How do you grip a protein surface where greasy side chains, charged groups and bare backbone lie side by side? Each asks for a different partner, and any polar group we bury must be repaid for the water it loses. Our target is a STAS domain-containing protein from the Patescibacteria group, and our binder is a nanobody.

Here is the target: MKIYKDQDSTIINAAELLATIISSRDVADVLETEIKKADSKSVVLDFDNVKFISRSAAHALLLLKDKLKNKFWHKTDMSFINANKDVLEMLRIVAANRAYPKNEKPDFNPEKIDINSLLEETPV

And here is the starting nanobody: EVQLVESGGGLVQPGRSLTLSCAASGFTDSLALMTWYRQAPGKQRELVAFIPNGRRSYADSVKGRFTISRDNAKNSIYLQMNSLRPEDTALYYCAAVTNAELRGSISQSYWGQGTQVTVSS

Predicted starting complex, target first:
Amino acid sequence: MKIYKDQDSTIINAAELLATIISSRDVADVLETEIKKADSKSVVLDFDNVKFISRSAAHALLLLKDKLKNKFWHKTDMSFINANKDVLEMLRIVAANRAYPKNEKPDFNPEKIDINSLLEETPV
Amino acid sequence: EVQLVESGGGLVQPGRSLTLSCAASGFTDSLALMTWYRQAPGKQRELVAFIPNGRRSYADSVKGRFTISRDNAKNSIYLQMNSLRPEDTALYYCAAVTNAELRGSISQSYWGQGTQVTVSS
């Protein structure tokens, strides 16, 4: 288990603390326990050597990130670094899905189309 | 273009010293985190030392033998390795994360190509 602590920041190696294949939501509880012990203002979760993360585990980690940021006392910013392509994509997909709760999809009111065949929305 | 270039590796006898260097170039933003990692044959890559915005931190296996330092004028970090042991044999990597990337929450380090350190009789 490799946890590297500085005065204001902590780096946690996810493969060593959790697993190289992260498939259980329970990893968030393990991680939260270690983050509370470290009591740092910033935590960097390093995904080097992590081969895979399940959607449910990714969701649990992102919920933990929000929980730590929104505490009234001992707020902690959590960042994720060094995810491989597959893990990065899973984290991004789950993060994007959380931005639109099921009953709050954006009500897009498309502007009038002035160009033949321009039918796609342009992302902002 | 953003680059990290490691240097200073080589073959040395046990008990000797080496200094590794990592020069960062092409970065327009300040660096939030600069780190040394190593990977021995058949092992996972492990963090060795890092220097975020102040105090230095080390893996337990290298405390008292290795020293990280930073030269902001040269945008470089160094790893002074003393009392080298055969188990220190590894490919040593420098990595960096900018402040802008770390604020983005989900980011990647920039990595160097690595410099080989071999400690052998």

Every structure and every change in binding here is computed from predicted interfaces, and none is measured. Residues are numbered sequentially along each chain, without an antibody numbering scheme. We compare each trial with the best design so far, which I call the reference.

## Trial 1: F50M

Let's talk about F50M. The binder's F50, in CDR2, rests against target strand residues Y4 and I11. The substitution is predicted to hurt binding. The variant has no reliable pose, so we can only infer that flexible methionine is a poor stand-in for a flat ring.

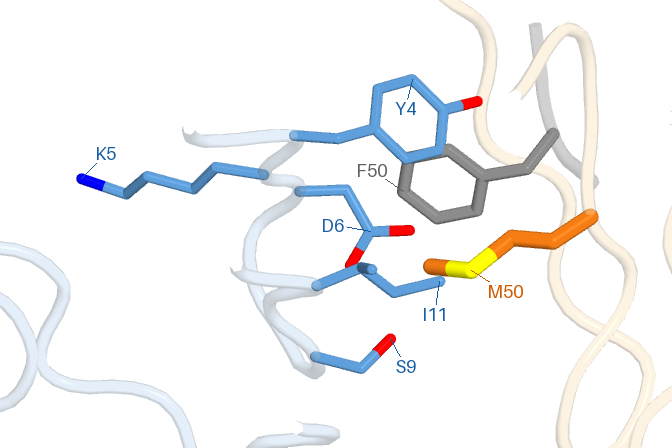
F50M is shown by target Y4 and I11, with the old side chain gray, the new one orange and target residues blue. These views use one predicted model apiece and draw its polar contacts as dashes; only those that persist from model to model count as bonds in the text.

## Trial 2: F50D

Now aspartate replaces that same ring beside target Y4 and I11. For the F50D variant, predicted binding deteriorates. Its placement is uncertain, but burying a charge against these side chains would probably be costly.

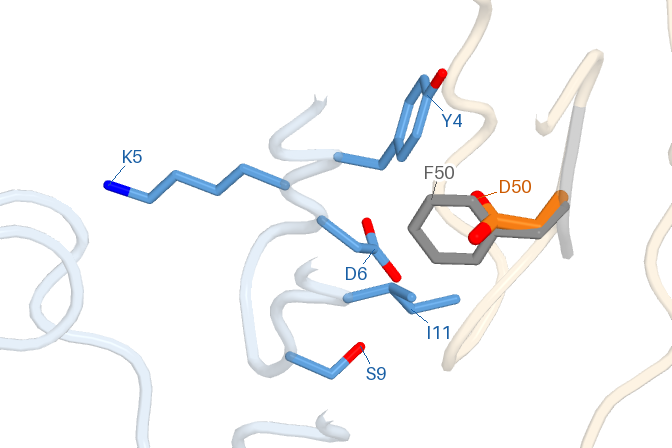
F50D is laid onto the earlier design's pose, near target Y4, D6 and I11.

## Trial 3: F50L

Leucine offers target Y4 and I11 a branched hydrocarbon in place of the ring. A note on F50L: computed binding goes down. There is no dependable pose to inspect, though the result suggests that greasiness alone is not enough.

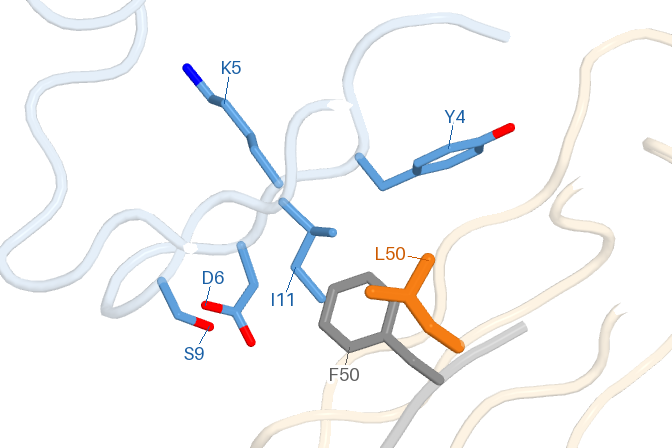
F50L appears with target Y4, S9 and I11.

## Trial 4: S105V/S109H

In CDR3, the binder's S105 hydrogen-bonds to target K65 and pairs backbones with target F80, while its S109 hydrogen-bonds to target N82. According to the prediction, S105V/S109H binds worse than the reference. The new contacts are unresolved. Added bulk may disturb the loop, but either substitution could be responsible.

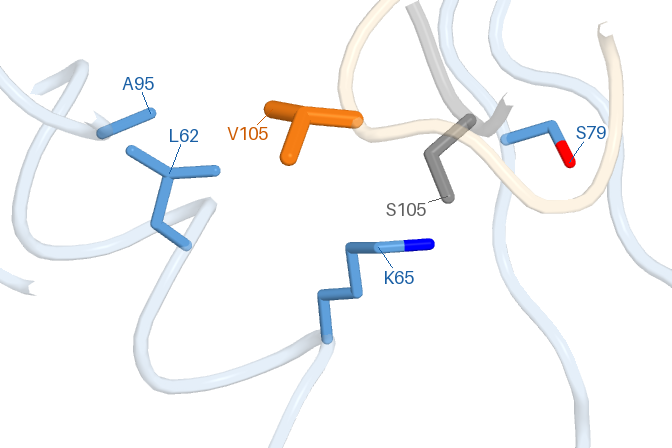
S105V is drawn with target L62, K65, S79 and A95.

## Trial 5: L33R

Let's turn to L33R, in CDR1, where the binder's leucine leans on target I11. It hurts modelled binding. No clear pose emerges; a long, charged side chain plausibly sits badly against a hydrophobic one.

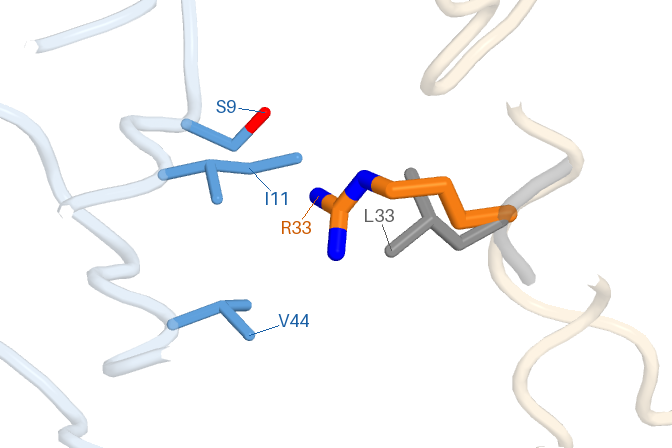
L33R is laid onto the earlier design's pose, beside target S9, I11 and V44.

## Trial 6: S107Y/S109G

The binder's S107 pairs its backbone with target F80 and N82, and its S109 also bonds to that asparagine. For S107Y/S109G, binding is expected to deteriorate. Without a trustworthy pose or separate variants, we cannot distinguish crowding by tyrosine from the loss of a serine hydroxyl.

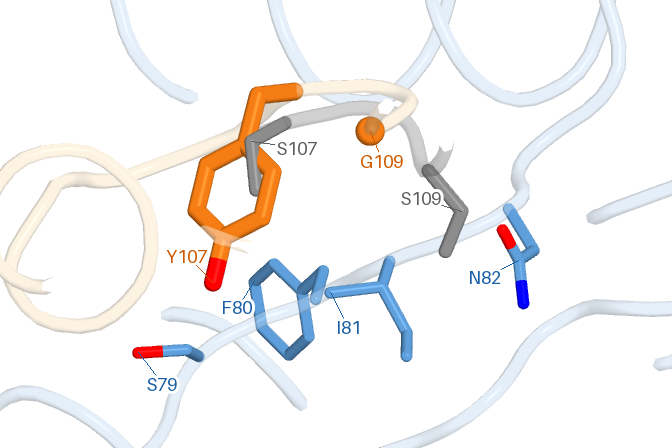
S107Y/S109G is shown along target S79, F80, I81 and N82.

## Trial 7: S105G

Here we remove the binder side chain that hydrogen-bonds to target K65, at a residue whose backbone pairs with target F80. With S105G, predicted binding goes up.

Glycine gives up the lysine bond and keeps the backbone pairing. Elsewhere, binder V97 now meets target I81, and binder S109 settles against target N82 and bonds to its backbone. Perhaps losing the side chain lets the loop seat more comfortably. S105G is carried forward in the new reference.

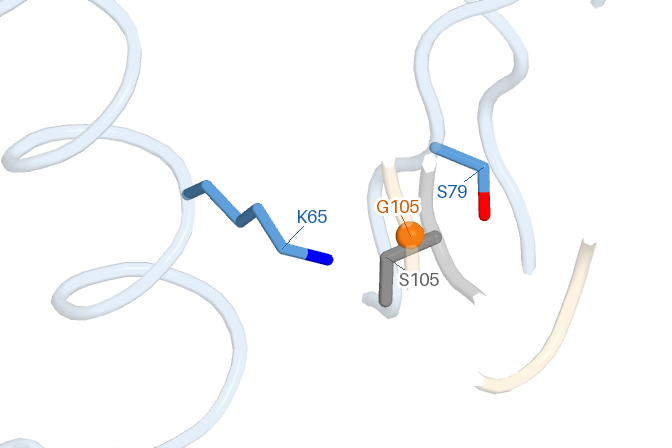
S105G appears beside target K65 and S79.

## Trial 8: S109N

The binder's S109 now touches target N82 and hydrogen-bonds to its side chain and backbone. According to the prediction, S109N binds worse than the reference. Asparagine makes the same contacts, so they do not explain the drop.

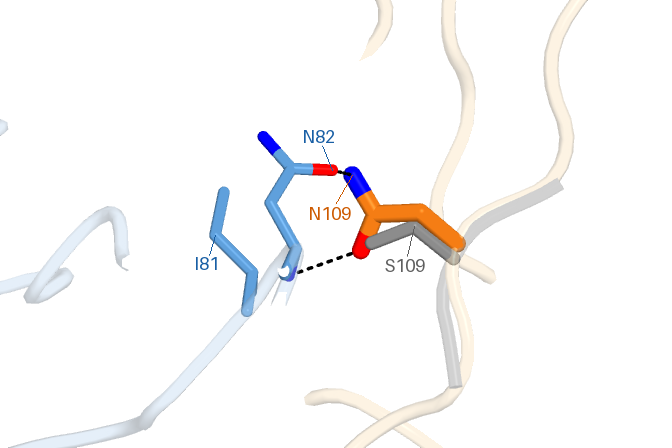
S109N is drawn with target I81 and N82.

## Trial 9: L33K

Let's consider L33K. In this reference, the binder's leucine only grazes target I11, V44 and I81. The substitution is predicted to hurt binding badly, and it leaves no convincing pose. As with arginine, the likely trouble is a charge in hydrophobic surroundings. Even a light contact can be particular about chemistry.

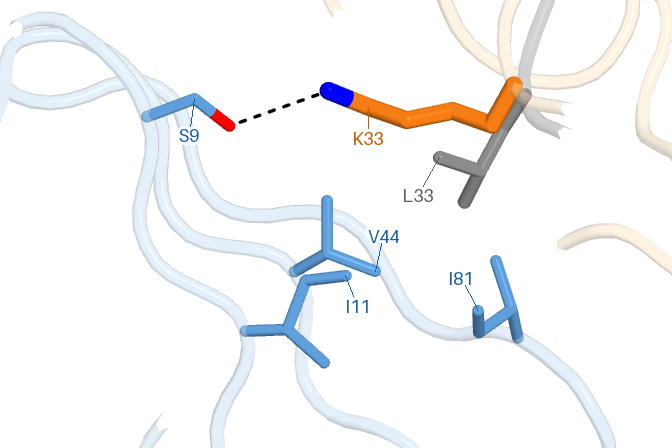
L33K is shown among target S9, I11, V44 and I81.

## Trial 10: R55N

The binder's R55, in CDR2, reaches a target loop, hydrogen-bonding to Q7 and forming a salt bridge with D8. For R55N, predicted binding stays about the same. Asparagine lies against target D6 and hydrogen-bonds to target D8, which may compensate for the lost bridge. The reference keeps arginine.

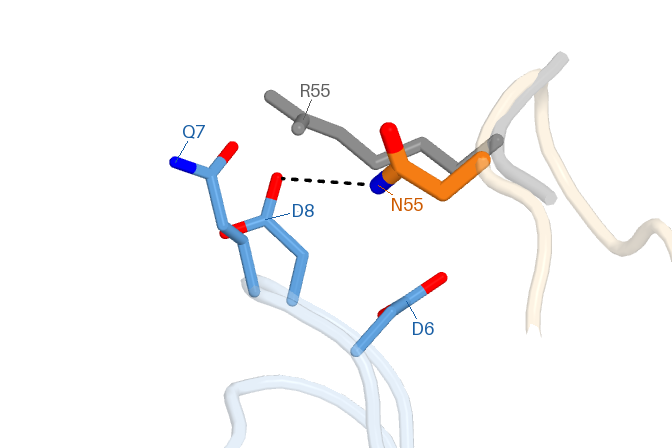
R55N appears with target D6, Q7 and D8.

## Trial 11: S57D

Nearby in CDR2, the binder's S57 rests against target D6. A note on S57D: computed binding goes down.

Aspartate touches target K5 and bonds to its backbone. However, binder I106 loses contact with target R92, and binder S109 loses its bond to the backbone of target N82. An added negative charge near an acidic loop may shift the whole binder.

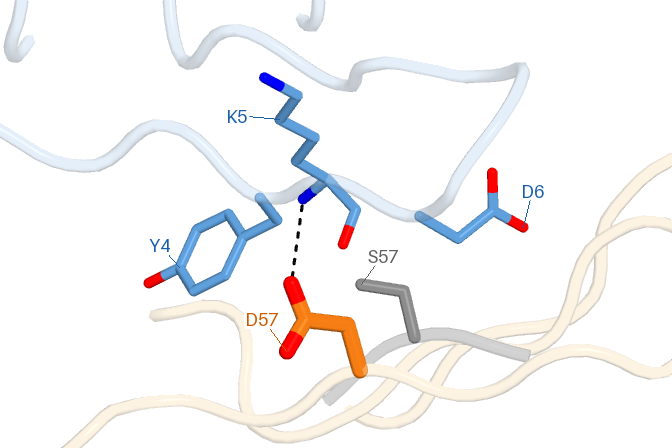
S57D is drawn beside target Y4, K5 and D6.

## Trial 12: F50L

We return to the binder's ring against target Y4 and I11, now with S105G in place. According to the prediction, F50L binds worse than the reference.

Leucine reaches target I11 but no longer target Y4. Binder L47 stops packing against both, and binder I106 leaves target R92, although binder S57 picks up target Y4. The ring seems to support its neighbours' packing as well as its own.

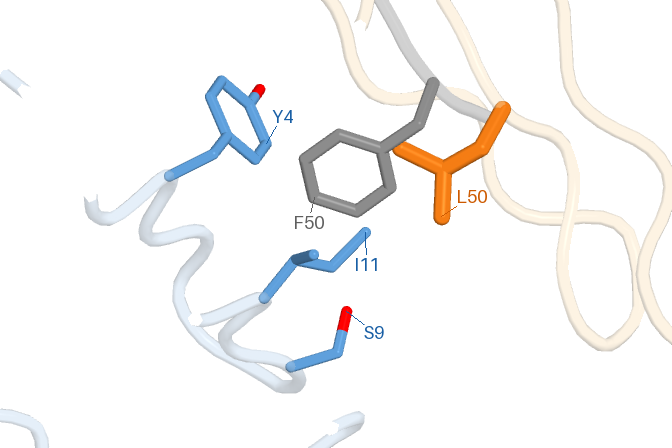
F50L is shown with target Y4, S9 and I11.

## Trial 13: V97L/G105Q

Let's talk about V97L/G105Q, which enlarges two CDR3 residues. Binder V97 contacts target I81, and binder G105 pairs backbones with target F80. Together the substitutions hurt modelled binding severely, and the variant cannot be placed reliably. Crowding at position 105 would fit the valine and glycine results, but V97L may contribute too.

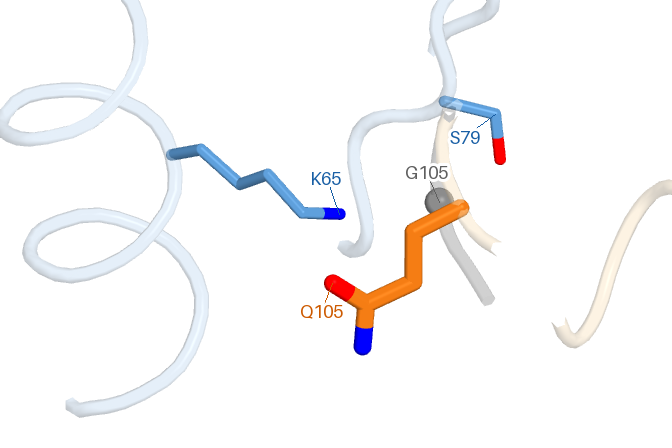
G105Q appears near target K65 and S79.

## Trial 14: D29V

The binder's D29, in CDR1, makes no consistent contact with the target. For D29V, predicted binding improves.

Valine makes no consistent contact either, and the changes lie elsewhere. Binder S107 regains backbone pairing with target N82, while binder Q108 again touches that residue and bonds to the backbone of target A83. Binder S109 stops packing against target N82 and bonding to its backbone, and binder W111 leaves target D48. These contacts do not explain how the substitution acts. D29V joins S105G in the reference.

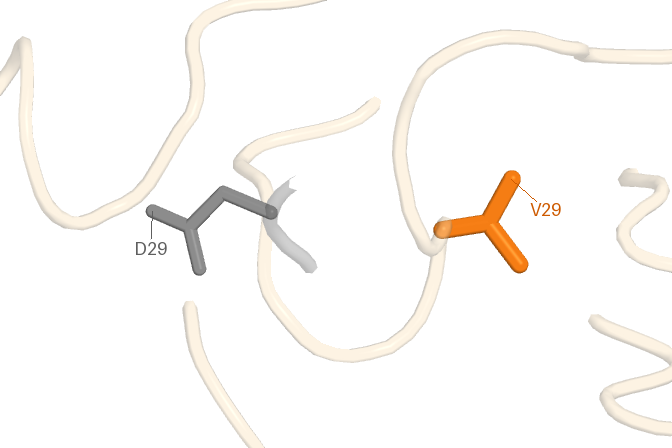
D29V is shown with the old binder laid onto the new pose and no target residue close enough to draw.

## Trial 15: P52K/S107A

The binder's P52, in CDR2, sits against target S9, and its S107 pairs backbones with target F80 and N82. With P52K/S107A, computed binding goes up sharply.

Lysine only brushes target S9 and S42, and alanine preserves the backbone pairing. Binder F50 gains contact with target S9, binder R55 presses against target D8, and the backbone of binder L102 bonds to target S79. Both loops may be seating better, though we cannot credit either substitution alone. Both enter the reference.

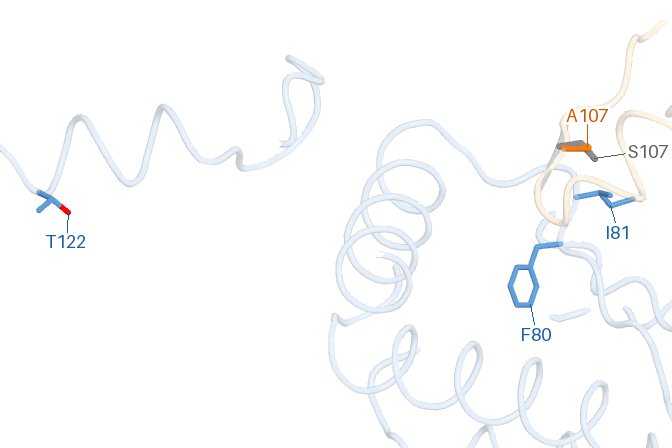
S107A is drawn with target F80, I81 and T122.

## Trial 16: F50L

In this reference, the binder's F50 spans target Y4, D6, S9 and I11. According to the prediction, F50L binds far worse.

Leucine holds only target I11, which binder L47 now loses. Binder V97 gains target I81, and the backbone of binder G104 bonds to target K65 and S79, but these gains apparently cannot replace the ring's broad coverage.

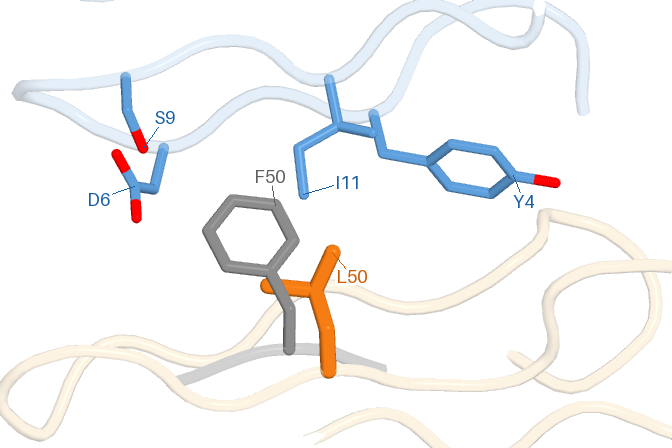
F50L appears among target Y4, D6, S9 and I11.

## What this target wants

The best design overall carries D29V/P52K/S105G/S107A. It is predicted to bind far better than the start, and its interface is modelled with confidence.

Here is its sequence: EVQLVESGGGLVQPGRSLTLSCAASGFTVSLALMTWYRQAPGKQRELVAFIKNGRRSYADSVKGRFTISRDNAKNSIYLQMNSLRPEDTALYYCAAVTNAELRGGIAQSYWGQGTQVTVSS

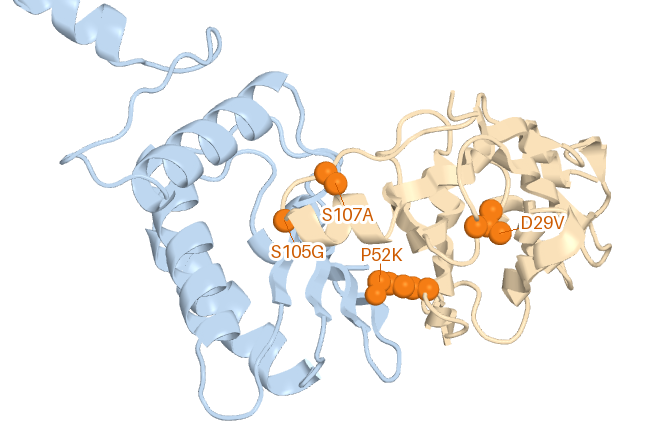
The whole final complex shows the target pale blue, the binder pale orange and the side chains that differ from the start as orange spheres.

The predictions favor hydrophobic cover for target Y4 and I11: an aromatic ring at binder position 50, supported by leucines at 33 and 47. They also favor a CDR3 that pairs its backbone with target F80 and N82 through small residues, glycine at 105 and alanine at 107, although that alanine is tested only alongside P52K. Between them, the binder's hydrophobic I106 covers target F80 and L91, and its Q108 and S109 engage target N82, with serine preferred at 109.

Polar contacts complete the modelled interface. In the framework, binder Y37 hydrogen-bonds to target D46 and N82, and binder R45 forms a salt bridge with target D48, though neither is varied here. At binder position 55, arginine and asparagine serve about equally well opposite target D8. Away from the contacts, valine is favored over aspartate at binder position 29, for reasons that remain unclear.

On the binder, the predictions argue against a positive charge at 33, aspartate at 57 and giving up the ring at 50. More tentatively, since the evidence comes from paired substitutions, they also argue against adding bulk where CDR3 lies along the target's backbone.